Client: How does a binder grip a surface crowded with negative charge? This site on a DUF1292 domain-containing protein from Paenibacillus is rich in aspartate and glutamate, with some hydrophobic side chains and an arginine among them. My binder is a nanobody, numbered sequentially along its chain, as is the target.

The target sequence: MELHIQEANMTKNADQSLQGNVVFRLEGYQFPYEISFFSKKGRDWDYSLHFTSESGDEEEFLKLDQRLTDDDDLFDALLDAALEQESEQ

The starting nanobody: EVQLQASGGGLVQPGGSLRLSCAASGISVSDFTMSWYRQAPGKQREVVATITRTGYTRYQDSVEGRFTISRDMAKNTVYLQMNSLKPEDTAVYFCNAYTRRRGGPDYWGQGTQVTVSS

In silico complex, binder last:
């Protein structure tokens, strides 16, 4: 899996919840995408996928979103990239 | 049936060391995020150390530098090396396997007692 991280951040909120974002390119995909992560306590994570300010492709987006639901290696690589940037607020 | 069998606890003096083992069956430890939790009497269970599927590790601040989580894929086992033990480390220690995506499997083992006392 050829994954390129362009931006990553993770913020711990006052209530101990965590929010993170990763902008990335993945081999086989024409456009970059942004994934947002959220967790109440840092254990279980929800995500949402977004276009960046660059153009994206709707078919590619849906394929990537589906892949994120069952490719744990990709999911974990993106989440770990965000977690390495953790800062407390 | 998934089983996580924790072992290696015991009584140790302050400054001593113990190595906990968590032998897994019914799952591969390489497919899960593996964690050690502990629970002292009258306290809530707390995470101590985590190793992700990709090998990234995280530690509770109070044990960082003293504890090391590791895994042996061939033995399907996760370890917690505990050095420089303190009375505050006294607790029942539990092994956990889970996926970090919400809604995934979440397995717990039986605990093993660690007591640090002179």
């Amino acid at each position: 899996m050829e994954l390129h991280i362009q931006e990553a951040n993770m913020t711990k909120n006052a209530d101990q919840s965590l929010q993170g974002n990763v902008v990335f390119r993945l081999e086989g995909y024409q456009f970059p995408y942004e994934i947002s992560f959220f967790s109440k306590k840092g254990r279980d994570w929800d995500y949402s996928l977004h276009f960046t300010s660059e153009s994206g492709d709707e078919e590619e987006f849906l394929k990537l979103d589906q892949r994120l639901t069952d490719d744990d290696d990709l999911f974990d690589a993106l989440l770990d990239a965000a977690l390495e940037q953790e800062s407390e607020q | 049936e998934v089983q996580l069998q924790a072992s290696g606890g015991g009584l140790v003096q302050p400054g001593g060391s113990l190595r906990l083992s968590c032998a897994a069956s019914g799952i591969s430890v390489s497919d899960f995020t593996m964690s050690w939790y502990r629970q002292a009497p009258g306290k809530q269970r707390e995470v101590v150390a985590t190793i992700t599927r990709t090998g990234y590790t995280r530690y509770q601040d109070s044990v960082e530098g003293r504890f090391t989580i590791s895994r042996d894929m061939a033995k399907n086992t996760v370890y917690l090396q505990m050095n420089s033990l303190k009375p505050e480390d006294t607790a029942v220690y539990f092994c956990n396997a889970y996926t970090r995506r919400r809604g995934g499997p979440d397995y717990w083992g039986q605990g093993t007692q660690v007591t640090v006392s002179s």

Consultant: Carboxylates need partners to make up for the water they lose on binding, while hydrophobic groups favor burial. The structures here are models, so every effect on binding is a prediction rather than a measurement. Each design is built on the running best and compared with it. Replaced residues are always the nanobody's, and the partners they touch are the target's.

Client: Take Arg53Glu/Tyr56Phe/Arg100Lys. In CDR2, Arg53 forms salt bridges with target Asp73 and Asp76, and Tyr56 rests against Asp80 and Glu84. In CDR3, Arg100 pairs with Asp76 and Asp80.

Consultant: Predicted affinity is much lower, and the start remains the running best. No reliable binding arrangement emerges. Glutamate among aspartates is probably repelled, though the other replacements may contribute.

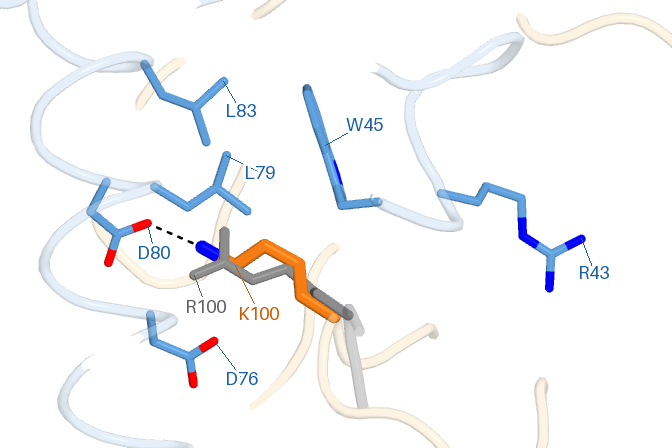
Arg100Lys near target Trp45, Asp76 and Asp80, with the old side chain gray, the new one orange and target residues blue. These views use one predicted model apiece and draw its polar contacts as dashes; the text goes by what most predictions agree on, which may be fewer bonds.

Client: What about Asp106Asn? This CDR3 aspartate forms a salt bridge with target Arg43.

Consultant: That lowers predicted affinity and leaves the pose uncertain, so Asp106 stays. Asparagine has nearly the same shape but no charge, which suggests that the ion pair matters.

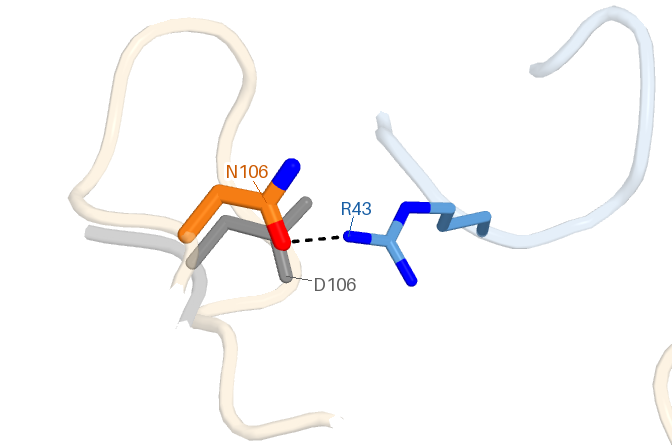
Asp106Asn beside target Arg43.

Client: And Arg58Tyr/Arg102Gly? Arg58 in CDR2 pairs with target Glu86. Arg102 in CDR3 pairs with Asp46, touches Asp44 and shares a backbone hydrogen bond with Trp45.

Consultant: Predicted affinity is higher, making this the running best. Tyr58 lies against Leu83, Gly102 only grazes Asp44, and the binder's Tyr98 gains a hydrogen bond to the Arg43 backbone. Hydrophobic contact or a more adaptable loop may outweigh the lost salt bridges, but neither replacement is isolated.

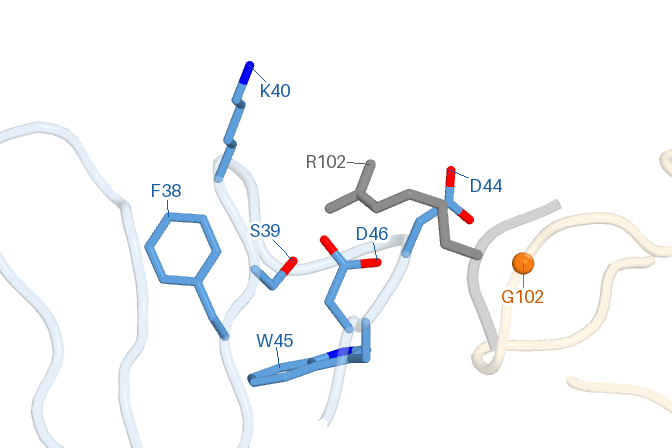
Arg102Gly near target Asp44, Trp45 and Asp46.

Client: Consider Thr54Ser/Tyr58Arg/Pro105Leu. Thr54 in CDR2 hydrogen-bonds to target Asp80, Tyr58 touches Leu83, and Pro105 in CDR3 has no lasting partner.

Consultant: This design has lower predicted affinity and is set aside. Ser54 keeps the Asp80 bond, Arg58 regains Glu86, and Leu105 makes no consistent contact. The binder's Tyr98 and Arg101 lose hydrogen bonds to the backbones of Arg43 and Thr69, respectively, so CDR3 may have shifted.

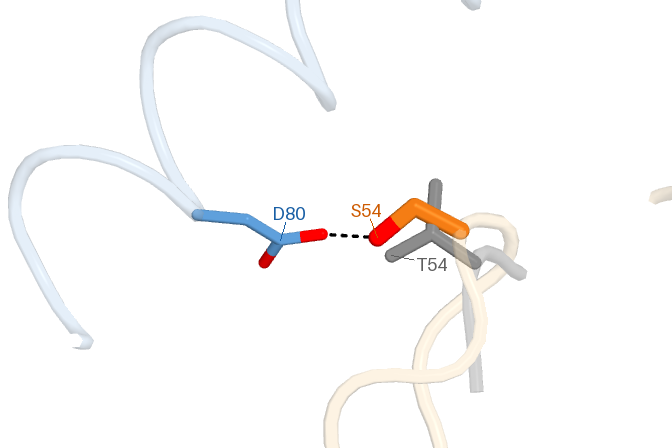
Thr54Ser beside target Asp80.

Client: How does Tyr58Lys/Gly102Ser fare? Tyr58 leans on target Leu83, while Gly102 scarcely reaches Asp44.

Consultant: Predicted affinity is about the same, and the running best stands. Ser102 hydrogen-bonds to Asp46 and the Trp45 backbone, but Lys58 finds no stable partner. The binder's Tyr56 also loses Glu84, and Tyr98 its bond to Arg43. Gains and losses plausibly cancel.

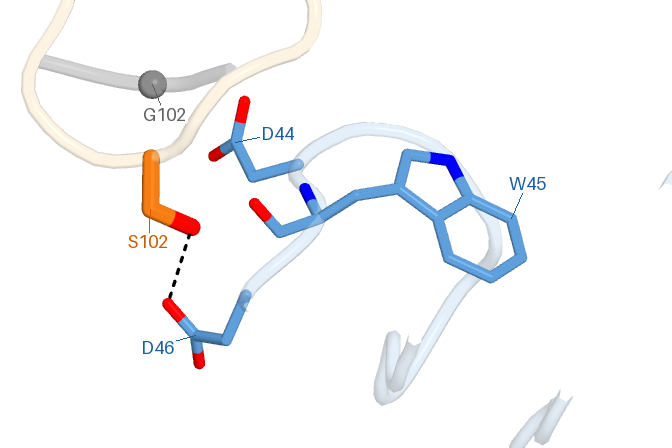
Gly102Ser near target Asp44, Trp45 and Asp46.

Client: What of Arg100Tyr alone? The arginine pairs with target Asp76 and Asp80, lies against Trp45 and Leu79, and bonds backbone to backbone with Trp45.

Consultant: Predicted affinity is far lower, with no dependable pose, so the replacement is dropped. In this setting, the ring apparently does not make up for the lost charge.

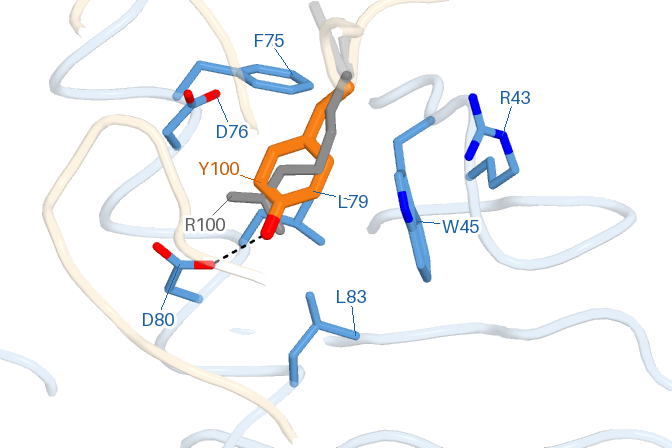
Arg100Tyr among target Trp45, Asp76, Leu79, Asp80 and Leu83.

Client: Take Tyr56Lys/Tyr98Leu/Thr99Arg. Tyr56 contacts target Asp80 and Glu84. In CDR3, Tyr98 rests on Arg43 and bonds to its backbone, and Thr99 brushes Asp44.

Consultant: The result is much lower predicted affinity and an unresolved complex, so nothing carries forward. Added positive charge is not enough here, even on an acidic target. Losing the tyrosine rings may be the cost.

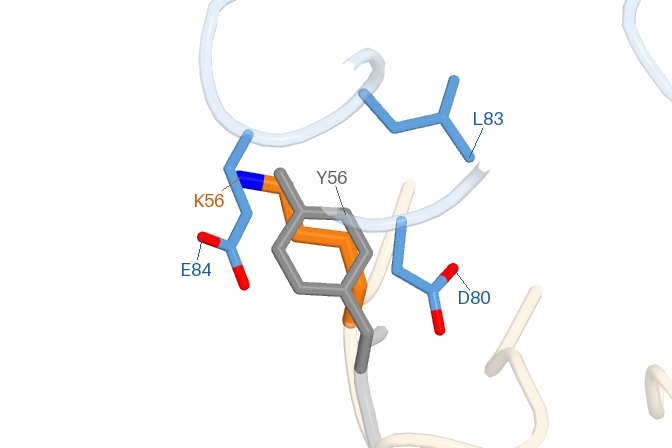
Tyr56Lys near target Asp80, Leu83 and Glu84.

Client: And Arg53His/Tyr58Phe/Tyr98Ile? Arg53 engages target Asp72, Asp73 and Asp76, Tyr58 touches Leu83, and Tyr98 lies along Arg43.

Consultant: Predicted affinity is again far lower, and the running best holds. The placement is too uncertain to give contacts. Histidine is shorter than arginine and mostly neutral, so it probably serves the aspartates poorly, though Ile98 could hurt too.

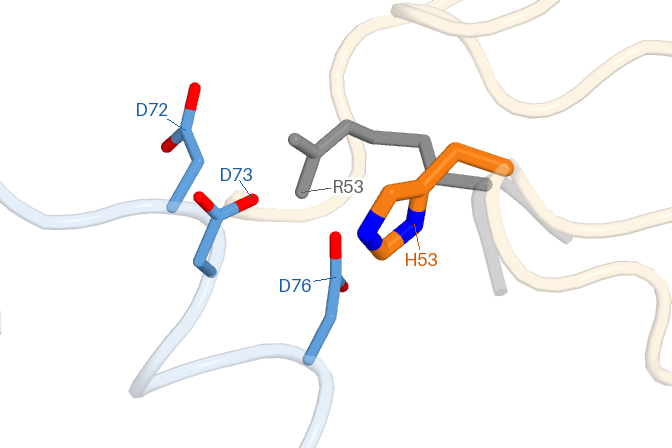
Arg53His, with the variant laid onto the earlier design's pose, near target Asp72, Asp73 and Asp76.

Client: What happens with Phe32Tyr/Arg100Tyr? Phe32 in CDR1 has no regular target contact, and Arg100 bridges to Asp76 and Asp80.

Consultant: This pair gives much lower predicted affinity and is discarded. No trustworthy pose appears, as with Arg100Tyr alone, so the added hydroxyl at 32 does not seem to compensate.

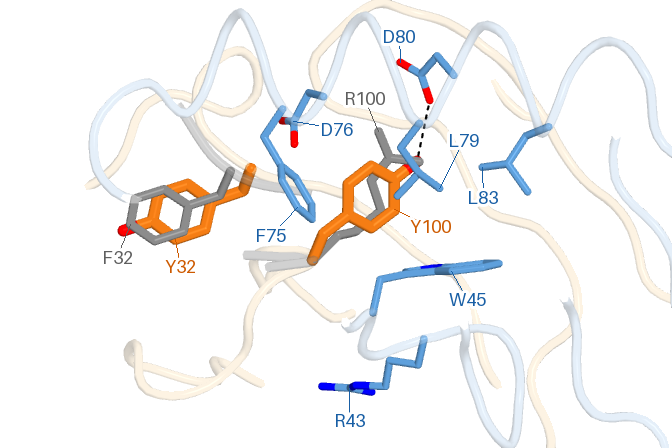
Phe32Tyr and Arg100Tyr, with target Trp45, Asp76, Leu79 and Asp80.

Client: Consider Arg53Lys/Asp106Leu. Arg53 pairs with target Asp73 and Asp76 and bonds to the Asp72 backbone, while Asp106 pairs with Arg43.

Consultant: Predicted affinity is a great deal lower, without a settled pose, and both original residues stay. Leucine cannot pair with Arg43, and lysine keeps the charge but lacks arginine's broad hydrogen-bonding group. Either could be responsible.

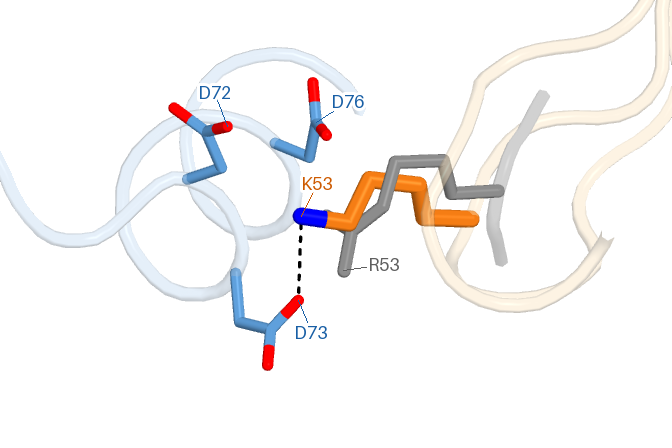
Arg53Lys near target Asp72, Asp73 and Asp76.

Client: How about Tyr98Glu/Arg101Val? Tyr98 contacts target Arg43. Arg101 in CDR3 pairs with Asp72, lies against Thr69 and Phe75, and bonds to the Thr69 backbone.

Consultant: Far lower predicted affinity rules this one out. The model cannot place it with confidence. Valine lacks the reach and charge for Asp72, and Glu98 brings another acid toward an acidic surface, so both are plausible causes.

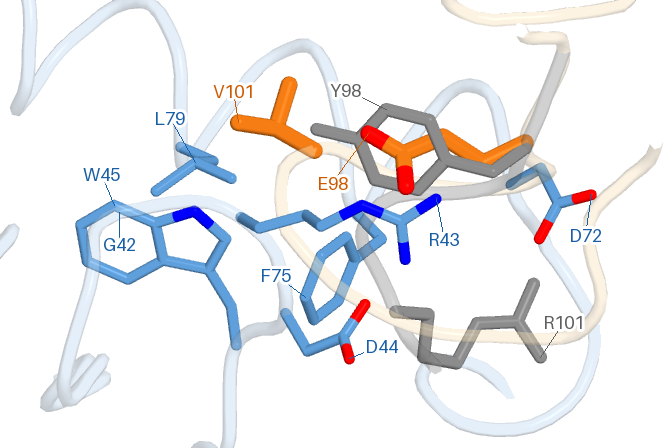
Tyr98Glu and Arg101Val, with the variant laid onto the earlier design's pose, near target Arg43, Asp72 and Phe75.

Client: And Thr52Lys/Tyr56Phe/Arg101Tyr? Thr52 in CDR2 lightly touches target Asp80, Tyr56 meets Asp80 and Glu84, and Arg101 pairs with Asp72.

Consultant: Predicted affinity is much lower, so the running best is unchanged. With no clear pose, the cause is open, but this design also gives up the charge at 101, and Lys52 may crowd a position that held a small residue.

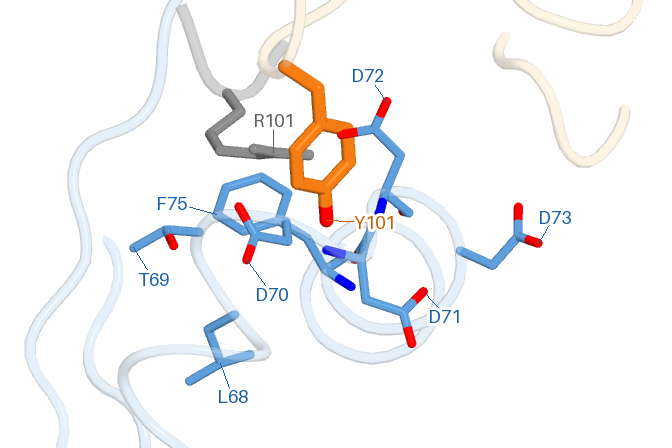
Arg101Tyr, with the variant laid onto the earlier design's pose, near target Thr69, Asp72 and Phe75.

Client: Take Thr33Val/Tyr58Lys/Arg100Tyr. Thr33 in CDR1 has no steady partner, Tyr58 touches target Leu83, and Arg100 pairs with Asp76 and Asp80.

Consultant: Predicted affinity is higher, and this becomes the running best. Tyr100 keeps the backbone bond with Trp45, hydrogen-bonds to Asp80, and fits against Trp45, Asp76, Leu79 and Leu83. Lys58 pairs with Glu86, while Val33 stays clear of the target. The binder's Thr54 settles against Asp80, and Arg53 loses some contact with Asp72.

Since Arg100Tyr alone lowers predicted affinity, its effect seems to depend on its companions. Perhaps Lys58 restores positive charge and frees Leu83 for the new ring, or Val33 adjusts the loops. The contacts cannot decide this.

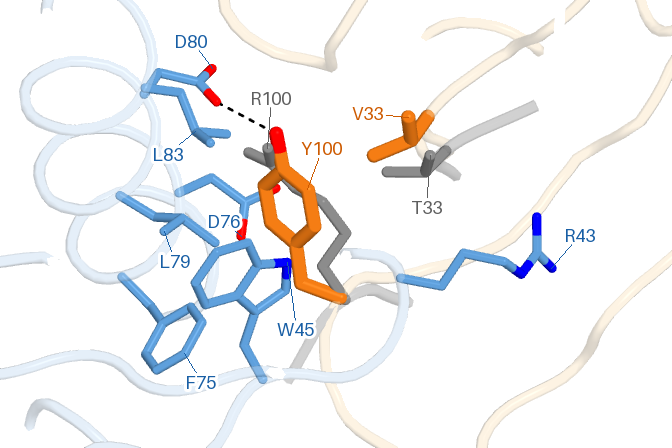
Thr33Val and Arg100Tyr, with target Trp45, Asp76, Leu79, Asp80 and Leu83.

Client: What about Tyr56Glu/Gly102Leu? Tyr56 now rests on target Leu83 and Glu84 and bonds to the Leu83 backbone, while Gly102 hardly touches Asp44.

Consultant: Predicted affinity is lower, and neither replacement is kept. Leu102 lies across Asp44, Trp45 and Asp46, but Glu56 holds on to nothing. The binder's Thr52 also loses Asp80, and Thr54 loses Asp76. Swapping a ring for an acid near Glu84 probably loosens CDR2, which could mask any benefit at 102.

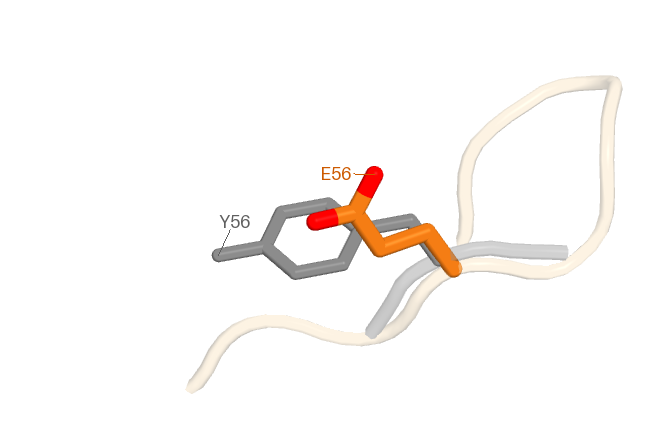
Tyr56Glu, with the old binder laid onto the new pose and no target residue close enough to be drawn.

Client: And Tyr100Lys? The tyrosine sits among target Trp45, Asp76, Leu79 and Leu83 and hydrogen-bonds to Asp80.

Consultant: On its own, this makes predicted affinity far lower, so Tyr100 stays. No convincing pose forms. Charge alone seems insufficient here: lysine lacks the flat, broad group that both arginine and tyrosine can offer this patch.

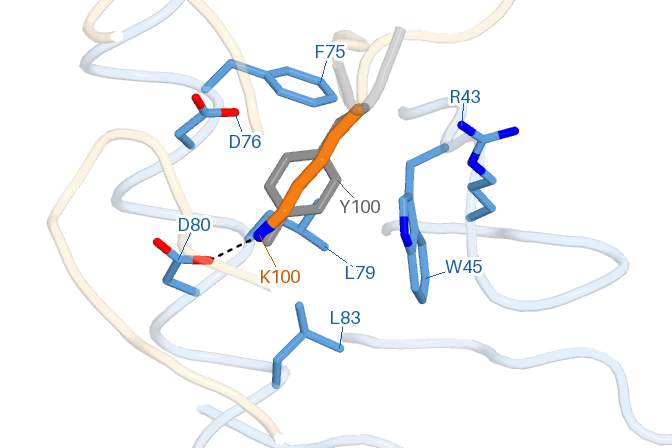
Tyr100Lys among target Trp45, Asp76, Leu79, Asp80 and Leu83.

Client: Consider Lys58Glu/Asp106Ala. Lys58 forms a salt bridge with target Glu86, and Asp106 forms one with Arg43.

Consultant: Much lower predicted affinity and a doubtful pose leave the running best in place. Glu58 would face a like charge, and Ala106 cannot pair with Arg43. Both probably cost something, though only the loss of charge at 106 has been seen in isolation.

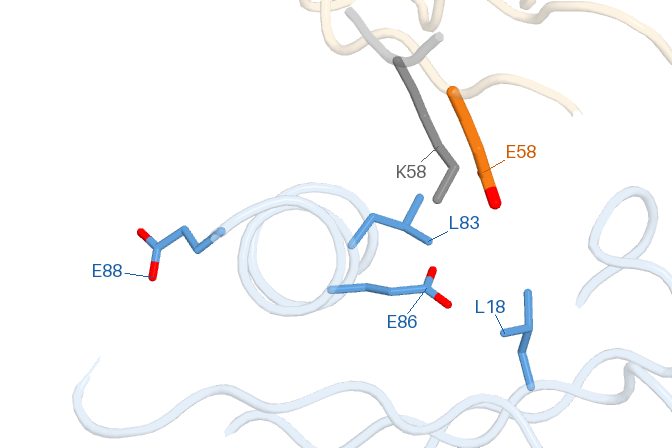
Lys58Glu near target Leu83, Glu86 and Glu88.

Client: How does Gly102Ile fare? The glycine makes only glancing contact with target Asp44.

Consultant: It gives higher predicted affinity and is the new running best. Ile102 nestles against Asp44, Trp45 and Asp46. As the only replacement, it earns the credit, probably by covering surface that glycine leaves open, and perhaps by stiffening the loop. Leucine reaches the same residues, but comes paired with Glu56.

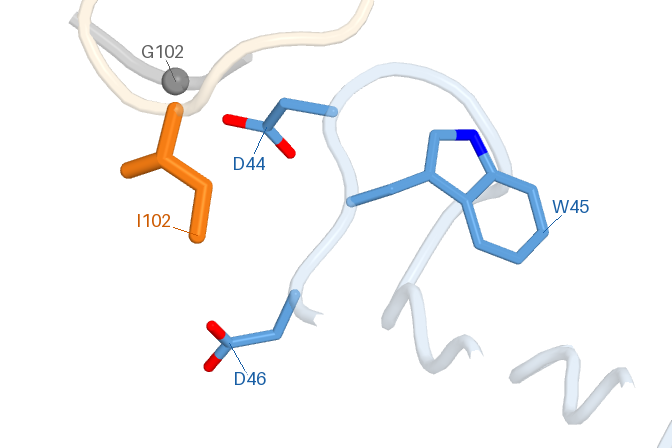
Gly102Ile beside target Asp44, Trp45 and Asp46.

Client: What of Thr52Ala/Arg53Trp/Thr54Phe? Both threonines hydrogen-bond to target Asp80, Thr54 also touches Asp76 and Ala77, and Arg53 pairs with Asp73 and Asp76.

Consultant: Predicted affinity is far lower, and the design is not kept. Its position on the target is unresolved. These replacements likely leave the aspartates without good polar partners while adding bulky rings beside the helix.

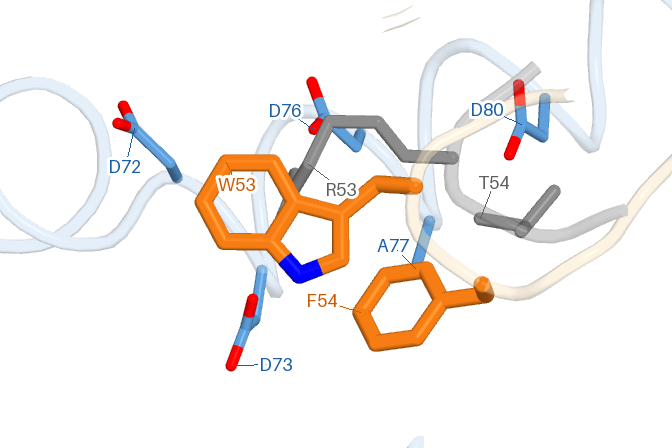
Arg53Trp and Thr54Phe near target Asp73, Asp76, Ala77 and Asp80.

Client: And Arg53Leu/Thr54Gly/Tyr56Ser? Arg53 pairs with target Asp73 and Asp76, Thr54 bonds to Asp80, and Tyr56 lies on Leu83 and Glu84 and bonds to Ser87.

Consultant: Here too predicted affinity is much lower, with no credible pose, and the running best stands. CDR2 loses a charge, a hydroxyl and a ring together, which probably removes much of its hold.

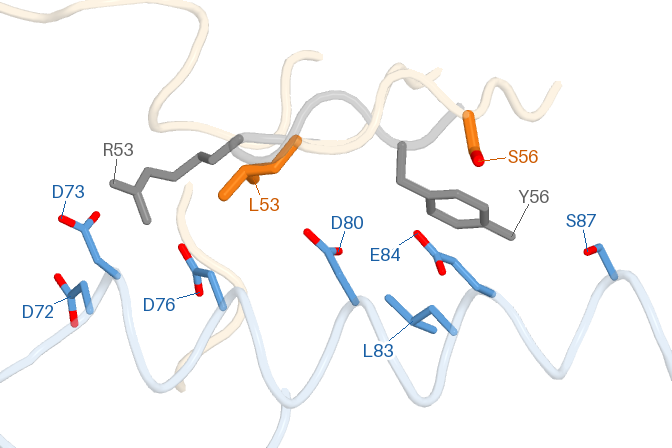
Arg53Leu and Tyr56Ser near target Asp73, Asp76, Leu83, Glu84 and Ser87.

Client: Which design is best overall?

Consultant: The one that adds Gly102Ile. Relative to the start it carries Thr33Val/Arg58Lys/Arg100Tyr/Arg102Ile, with much higher predicted affinity and a confidently modeled interface.

Its sequence is: EVQLQASGGGLVQPGGSLRLSCAASGISVSDFVMSWYRQAPGKQREVVATITRTGYTKYQDSVEGRFTISRDMAKNTVYLQMNSLKPEDTAVYFCNAYTYRIGGPDYWGQGTQVTVSS

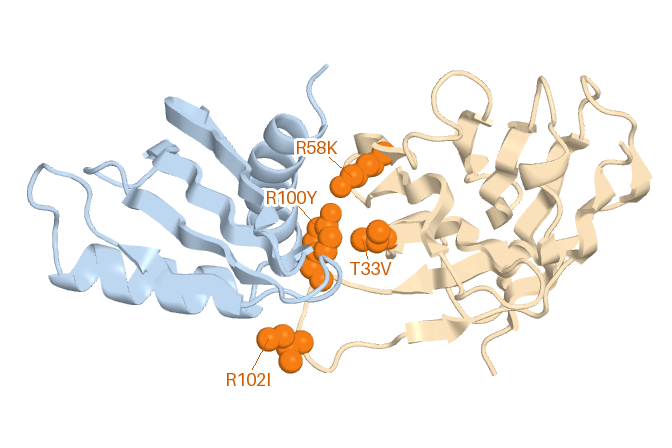
The whole final complex, with the target pale blue, the binder pale orange and side chains that differ from the start as orange spheres.

Client: So what does this target want from a binder?

Consultant: The predictions favor well-placed charges around a closely fitted center. On the binder, that means Arg53 for target Asp73 and Asp76, Arg101 for Asp72, and small hydroxyl-bearing residues at 52 and 54 for Asp80. Tyr56 covers Leu83 and Glu84, and Lys58 reaches Glu86, although 58 also accepts tyrosine. Support for these comes from combined replacements, so their individual weights are uncertain.

Target Arg43 favors an acid at binder position 106, with Tyr98 alongside and hydrogen bonds from Tyr37 and Asn96. Position 100 favors a broad, flat side chain that can hydrogen-bond, against Trp45 and the helix around Leu79 and Asp80, but tyrosine is favored there only in company with Val33 and Lys58. At 102, isoleucine is preferred to glycine over Asp44, Trp45 and Asp46.

The predictions argue against acids at 53, 56 or 58, neutralizing 106, lysine at 100, and giving up Arg53, Arg101 or Tyr98. Positive charge is favored where its shape and reach suit a partner, and adding it indiscriminately is best avoided.